Engineer: The target is the hydrogenase maturation factor HypA from a Chloroflexota bacterium: MHELGIAQEMLKVALEYATKNNASHITQFSVAMSAAADESEESLKFHFEHVTRGTIAEGARVDITRVPVPVKCLECGNDFEWTPELIACPKCASPRIRALPQDEFKLTSIEVE

The starting binder is a nanobody: QVQLVETGGGLVQPGGSLKLSCAASGSTFSDLSVGWYRQAPGKQRELVATMTSDGIIISEDSVKGRFTISRDNAKNTVYLQMNSLKPEDTAVYYCNAFGLGRSGLNYWGQGTQVTVSS

Predicted structure:
């Protein structure tokens, strides 16, 4: 249900902008997905295929990019980008890090015709 | 009341690059969608690329991978970096700023000519 609601909201926004710009079809969605997100890309793509049926976005490609999490080290204050491969701050080796605000999913662009 | 001024158009060879700029005066871009349309002779004006106030990019499929829109809200300026230009890109390019919904917030620039020819 979480992914369905995300796909519905992204579609709503995309349709509003496509219509305002007189587009006939939406051909692609580009989505940034947090490297910390537990959801699969396949699950999100499945929900997009479902919610776009019967709209000008039906059949659109969904391009998903995993993006690093912005974090701050609680020991030395270093700001860096976290990915699952990192186990500690690259400056001071402390495991004490704090995630900074980041959307789990973000619509970054649409392509239209 | 917002006034939009485009610069950066010109004559360029196929495969070349241009960067268009659109500066706003009178108010700020920060709450508006801003972007670019173009009109070739004898054709209707068409979308090139627009960026929403939230940073979402809407672009025409035909310019995918060749044109990049960006904005600098501190300078009230939107840019269009145009690479790998083709003769088919020849048109007058218009800056546009608008709000969602039916408000009086829909502004157009005067246009800048881009000509791609050998």
């Amino acid at each position: 249900m979480h992914e369905l609601g995300i796909a519905q909201e992204m579609l709503k926004v995309a349709l509003e902008y496509a219509t305002k710009n007189n587009a006939s079809h939406i051909t692609q969605f580009s989505v940034a997905m947090s490297a910390a997100a537990d959801e699969s890309e396949e699950s999100l793509k499945f929900h997009f295929e479902h919610v776009t049926r019967g709209t000008i976005a039906e059949g659109a490609r969904v391009d998903i990019t995993r993006v690093p999490v912005p974090v701050k080290c609680l020991e030395c204050g270093n700001d860096f980008e976290w990915t699952p491969e990192l186990i500690a701050c690259p400056k001071c080796a402390s495991p004490r890090i704090r995630a900074l605000p980041q959307d789990e999913f973000k619509l970054t662009s649409i392509e239209v015709e | 009341q917002v006034q939009l001024v485009e610069t950066g158009g010109g004559l360029v060879q196929p495969g070349g690059s241009l960067k268009l700029s659109c500066a706003a005066s009178g108010s700020t871009f920060s709450d508006l969608s801003v972007g670019w349309y173009r009109q070739a002779p004898g054709k209707q004006r068409e979308l090139v690329a627009t960026m929403t106030s939230d940073g979402i990019i809407i672009s025409e499929d035909s310019v995918k991978g060749r044109f990049t829109i960006s904005r600098d809200n501190a300078k009230n300026t939107v840019y269009l970096q145009m690479n790998s230009l083709k003769p088919e890109d020849t048109a007058v390019y218009y800056c546009n700023a608008f709000g969602l919904g039916r408000s009086g917030l829909n502004y157009w620039g005067q246009g800048t000519q881009v000509t791609v020819s050998s």

Where does it sit?

Analyst: Against the target's helical residues Tyr17, Lys20 and Asn21, and along its strand from Leu107 to Glu113. Numbering is sequential along each chain, without an antibody scheme. None of these binders has been made or assayed, so structures and outcomes alike are predictions.

Engineer: Binder Ile56, in CDR2, rests against target Leu107. Is binding weaker or stronger with Ile56Tyr?

Analyst: Much weaker, by prediction. No reliable pose emerges, perhaps because the ring is too bulky beside the strand.

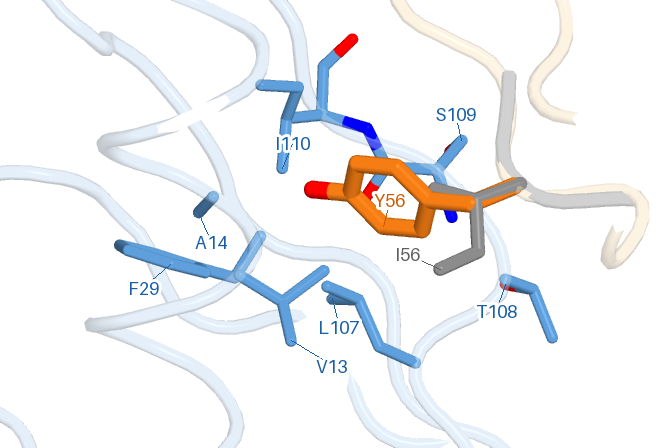
Ile56Tyr overlaid on the parent pose near target Leu107, with the old side chain gray, the new one orange and target residues blue. In every panel, a dashed line is a polar contact in that particular model; a bond that most other predictions lack is treated as absent in the text.

Engineer: Binder Gly55 in CDR2 grazes target Thr108, and Leu100 in CDR3 lies against target Tyr17. Tell me what Gly55Ser/Leu100Gly does to affinity.

Analyst: It lowers predicted affinity sharply, leaving no dependable pose. Losing leucine's hydrophobic contact could matter, but either substitution may be responsible.

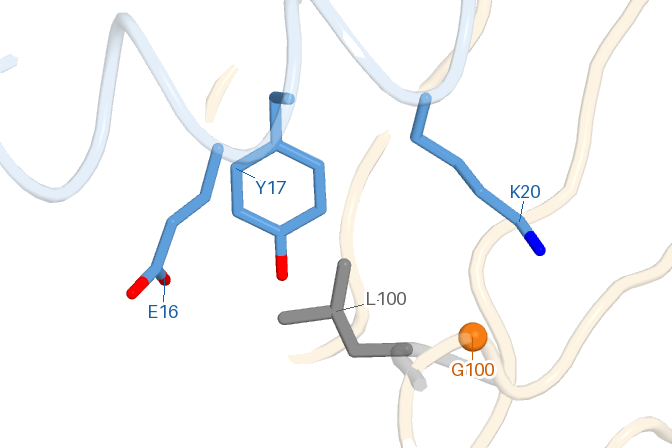
Leu100Gly overlaid on the parent pose near target Glu16, Tyr17 and Lys20.

Engineer: Binder Ile58, in CDR2, nestles against target Tyr17, Ile110 and Val112. How would you classify Ile58Tyr?

Analyst: Strongly affinity-reducing in the model, with no settled pose. The space between helix and strand probably cannot take a tyrosine.

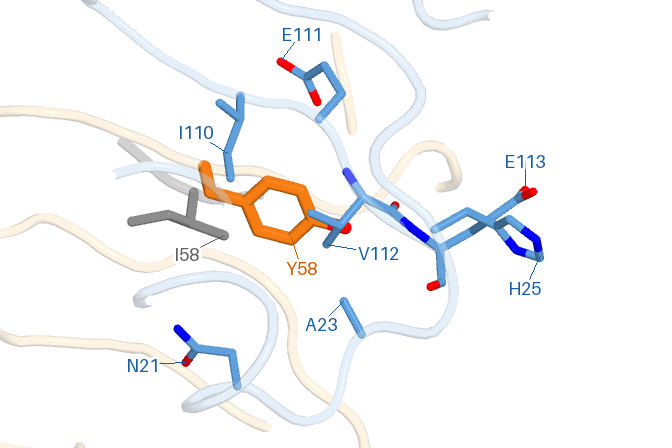
Ile58Tyr overlaid on the parent pose near target Asn21, Ile110 and Val112.

Engineer: Binder Thr50, in CDR2, brushes target Asn21, while Ile56 meets target Leu107. How would you describe the impact of Thr50Ala/Ile56Tyr?

Analyst: Very negative, most likely, with no credible pose predicted. Ile56Tyr does that alone, so we learn little about alanine.

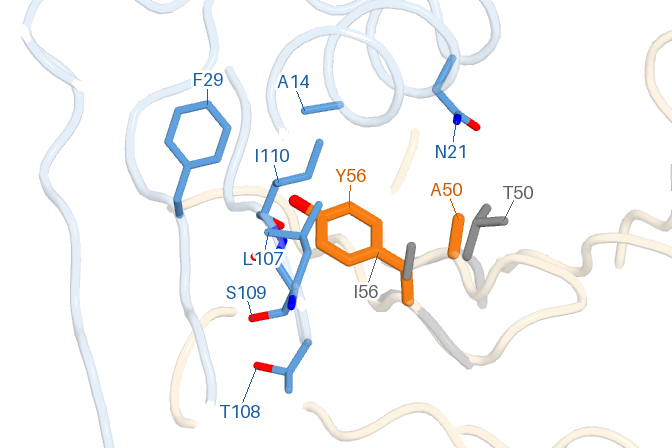
Thr50Ala/Ile56Tyr overlaid on the parent pose near target Asn21 and Leu107.

Engineer: At that same light contact with target Asn21, would Thr50Asn help or hurt?

Analyst: Help, the prediction says. Asn50 now sits against Asn21, and its amide may reach that polar neighbor better. This design becomes the parent sequence.

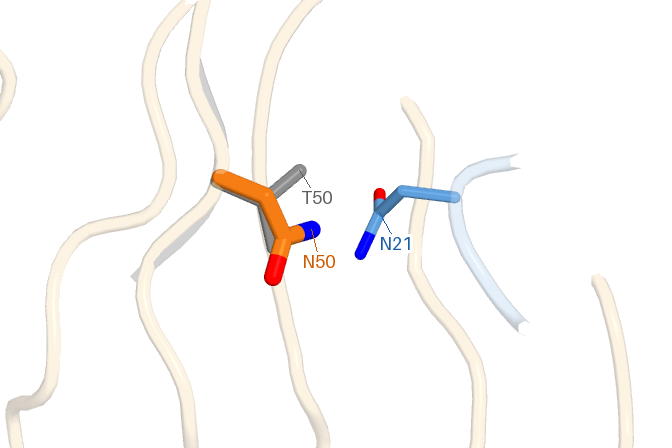
Thr50Asn beside target Asn21.

Engineer: Binder Leu100 now touches target Tyr17 and Lys20. What does Leu100Phe do to affinity?

Analyst: It lowers it, in the model. Phe100 keeps both contacts and adds target Glu16, while binder Ile56 gains target Tyr17. A rigid ring may fit the helix less well despite touching more.

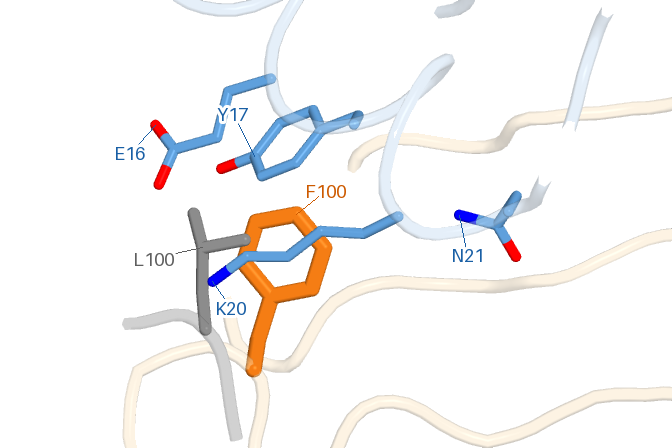
Leu100Phe beside target Glu16, Tyr17 and Lys20.

Engineer: Binder Ile58 contacts target Tyr17, Ile110 and Val112, and Phe98 in CDR3 leans on target Lys20 and Asn21. Weaker or stronger with Ile58Thr/Phe98Tyr?

Analyst: Far weaker, as computed, with no trustworthy pose. Threonine may be too small and polar for that hydrophobic spot, though neither substitution is isolated.

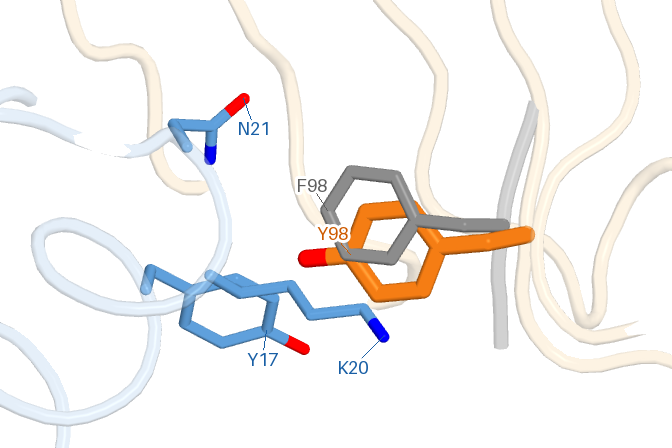
Phe98Tyr overlaid on the parent pose near target Tyr17, Lys20 and Asn21.

Engineer: Binder Gly99, in CDR3, skims target Lys20. Tell me what Gly99Asp does to affinity.

Analyst: It lowers predicted affinity. Asp99 forms no lasting target contact, even with that lysine. The loop may need glycine's flexibility.

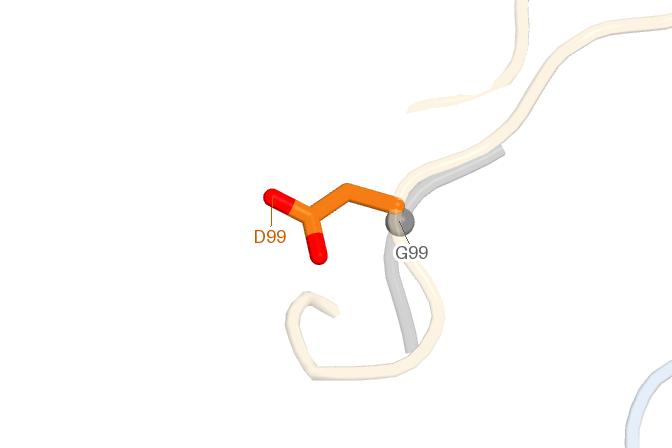
Gly99Asp, with no target residue close enough to draw.

Engineer: Back to binder Leu100, against target Tyr17 and Lys20. Is Leu100Tyr affinity-enhancing, affinity-reducing or neutral?

Analyst: Affinity-reducing, by prediction. Tyr100 touches the same residues, so the contacts don't explain it, but both rings trail leucine here.

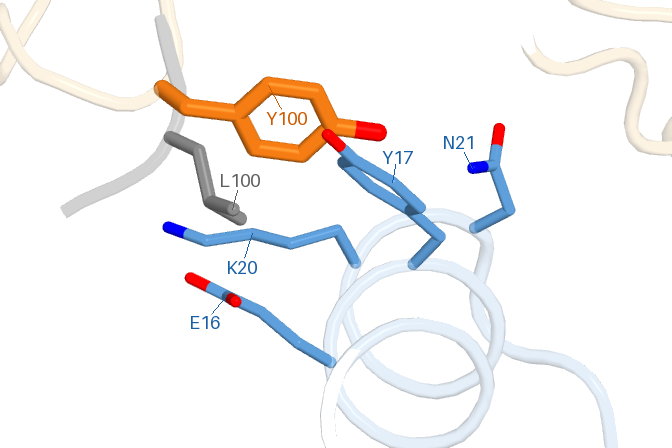
Leu100Tyr beside target Tyr17 and Lys20.

Engineer: With binder Ile58 set among target Tyr17, Ile110 and Val112, how would you describe the impact of Ile58Leu?

Analyst: Strongly negative, most likely. Modelled Leu58 keeps Tyr17 and Ile110 but trades Val112 for target Asn21. Isoleucine's shape seems to matter as well as its hydrophobicity.

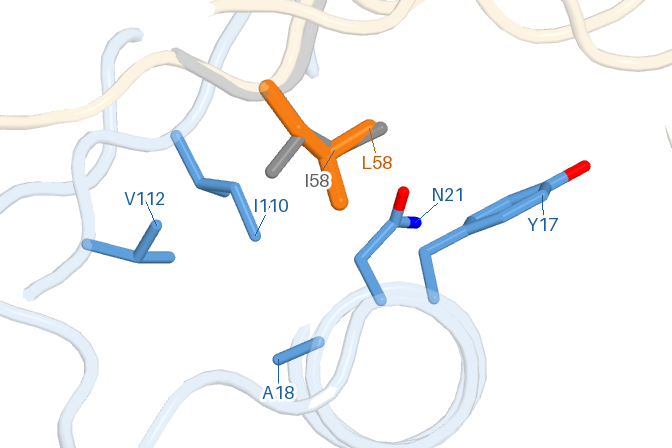
Ile58Leu among target Tyr17, Asn21, Ile110 and Val112.

Engineer: Binder Asn50 sits against target Asn21. Would Asn50Ser help or hurt?

Analyst: It is predicted to hurt badly. Ser50 loses Asn21 and hydrogen-bonds to target Tyr17, as does the backbone of binder Met51. Binder Ile58 picks up target Ala18 and Asn21, suggesting that CDR2 shifts into a poorer arrangement.

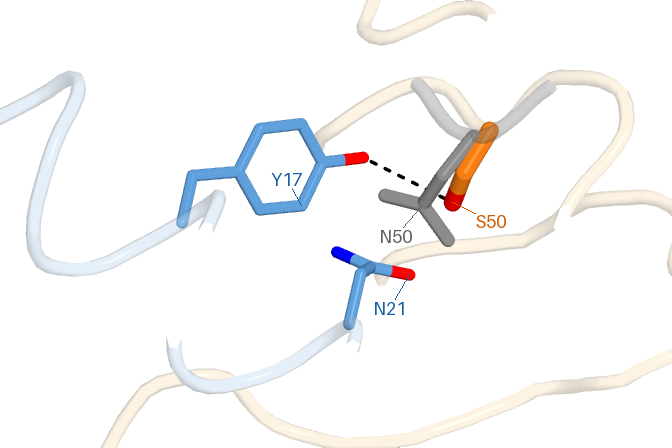
Asn50Ser near target Tyr17 and Asn21.

Engineer: Binder Gly104, in CDR3, has no persistent target contact. What does Gly104Leu do to affinity?

Analyst: It lowers expected affinity greatly, and the pose becomes uncertain. Contacts offer no explanation, though the loop's shape may depend on glycine.

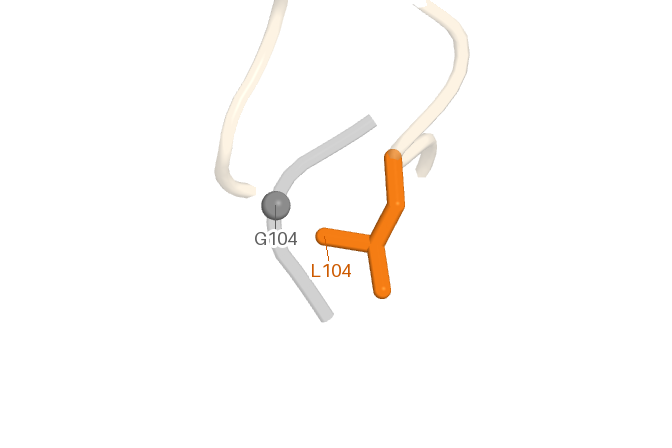
Gly104Leu, with no target residue within drawing range.

Engineer: Binder Ser33, in CDR1, just reaches target Tyr17. Weaker or stronger with Ser33Phe?

Analyst: Much weaker in the model, without a convincing pose. A ring may crowd Tyr17, which other binder residues already surround.

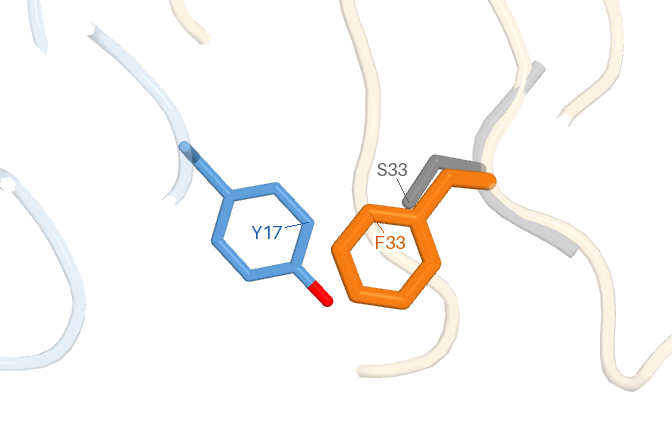
Ser33Phe overlaid on the parent pose near target Tyr17.

Engineer: Binder Phe98 touches target Lys20 and Asn21, and Leu100 touches target Tyr17 and Lys20. Tell me what Phe98Trp/Leu100Phe does to affinity.

Analyst: It lowers predicted affinity steeply. Trp98 swaps Asn21 for Tyr17, and Phe100 swaps Lys20 for target Glu16. Leu100Phe alone costs less, so tryptophan probably adds crowding.

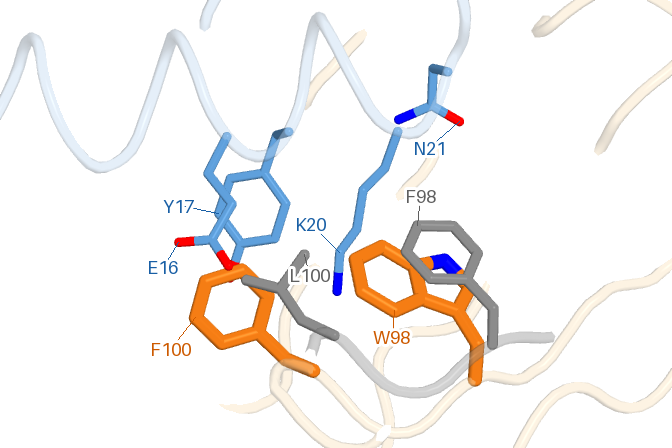
Phe98Trp/Leu100Phe beside target Glu16, Tyr17, Lys20 and Asn21.

Engineer: Binder Ser59, in CDR2, makes backbone hydrogen bonds with target Ile110 and Val112, while Gly99 skims target Lys20. How would you classify Ser59Phe/Gly99Asp?

Analyst: Strongly affinity-reducing, as computed, with no reliable pose. Gly99Asp alone is milder, so phenylalanine may be a poor neighbor for target Glu111.

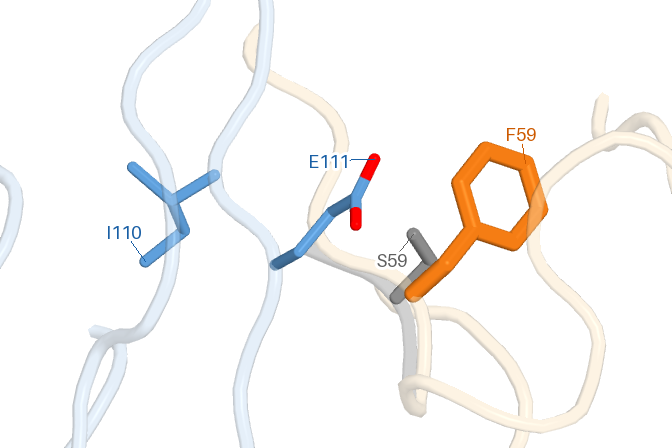
Ser59Phe overlaid on the parent pose near target Ile110 and Glu111.

Engineer: Starting from those same backbone bonds, how would you describe the impact of Ser59Arg?

Analyst: Positive, most likely. Modelled Arg59 keeps both bonds, lies along target Glu111 and forms a salt bridge with it. Binder Asp61 also gains contact with Glu111. Charge pairing plausibly explains the gain, and Arg59 joins Asn50 in the parent sequence.

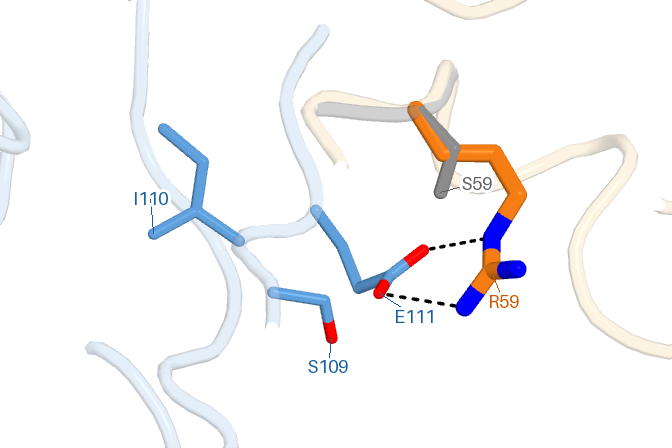
Ser59Arg beside target Ser109, Ile110 and Glu111.

Engineer: Binder Ser33 grazes target Tyr17, and Ile58 contacts target Tyr17, Ile110 and Val112. Would Ser33Tyr/Ile58Tyr help or hurt?

Analyst: Hurt severely, by prediction, leaving no clear pose. Ile58Tyr alone does the same in an earlier parent sequence, so Ser33Tyr cannot be judged separately.

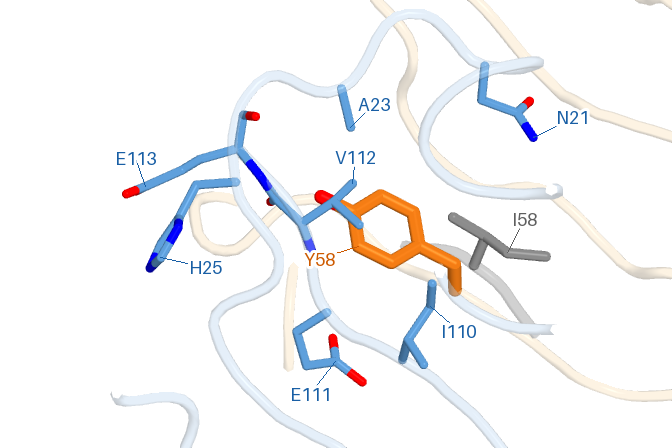
Ile58Tyr overlaid on the parent pose near target Asn21, Ile110 and Val112.

Engineer: Binder Ile56 rests on target Leu107, and Ser103 in CDR3 makes no steady contact. What does Ile56Leu/Ser103Pro do to affinity?

Analyst: It raises predicted affinity. Leu56 keeps Leu107 and adds target Thr108 and Ser109, while Pro103 stays clear of the target. Leucine may fit the strand better, or proline may steady the loop; the effects can't be separated. Both enter the parent sequence.

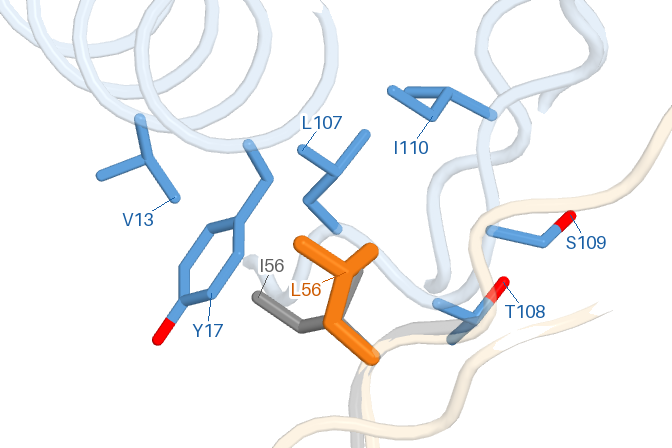
Ile56Leu beside target Leu107, Thr108 and Ser109.

Engineer: Which design is best overall?

Analyst: The one carrying Thr50Asn/Ile56Leu/Ser59Arg/Ser103Pro, predicted to bind far better than the start, with a confidently modelled interface: QVQLVETGGGLVQPGGSLKLSCAASGSTFSDLSVGWYRQAPGKQRELVANMTSDGLIIREDSVKGRFTISRDNAKNTVYLQMNSLKPEDTAVYYCNAFGLGRPGLNYWGQGTQVTVSS

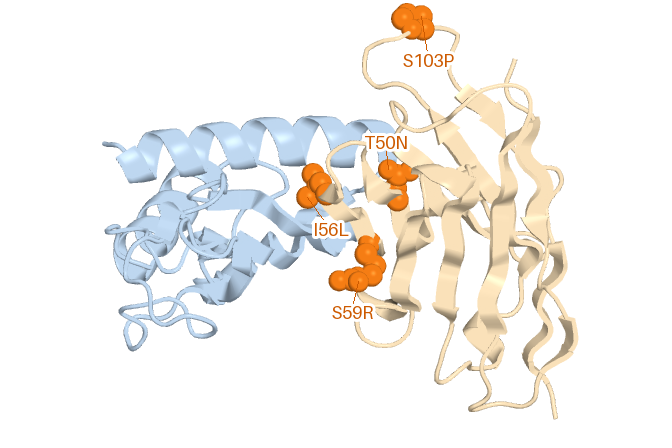
The final complex, with the target pale blue, the binder pale orange and the substituted side chains as orange spheres.

Engineer: So what does this target want from a binder?

Analyst: The predictions favor a CDR2 that pairs with the target strand, through backbone bonds from binder Ile57 and Arg59 to target Thr108, Ile110 and Val112. Along it, they favor an aliphatic residue at 56, isoleucine specifically at 58, and arginine at 59 facing target Glu111. In the framework, binder Asp61 hydrogen-bonds to target Thr27 and Val112 and forms a salt bridge with target Arg61, while binder Lys64 hydrogen-bonds to target Gln28.

At the helix, they favor asparagine at binder position 50, with binder Tyr37 and Leu47 meeting target Asn21, and binder Phe98 and Leu100 covering target Tyr17 and Lys20. They argue against aromatic rings at binder positions 33, 56, 58 and 100, serine at 50, aspartate at 99 and leucine at 104. Fit appears to count for more than extra contacts.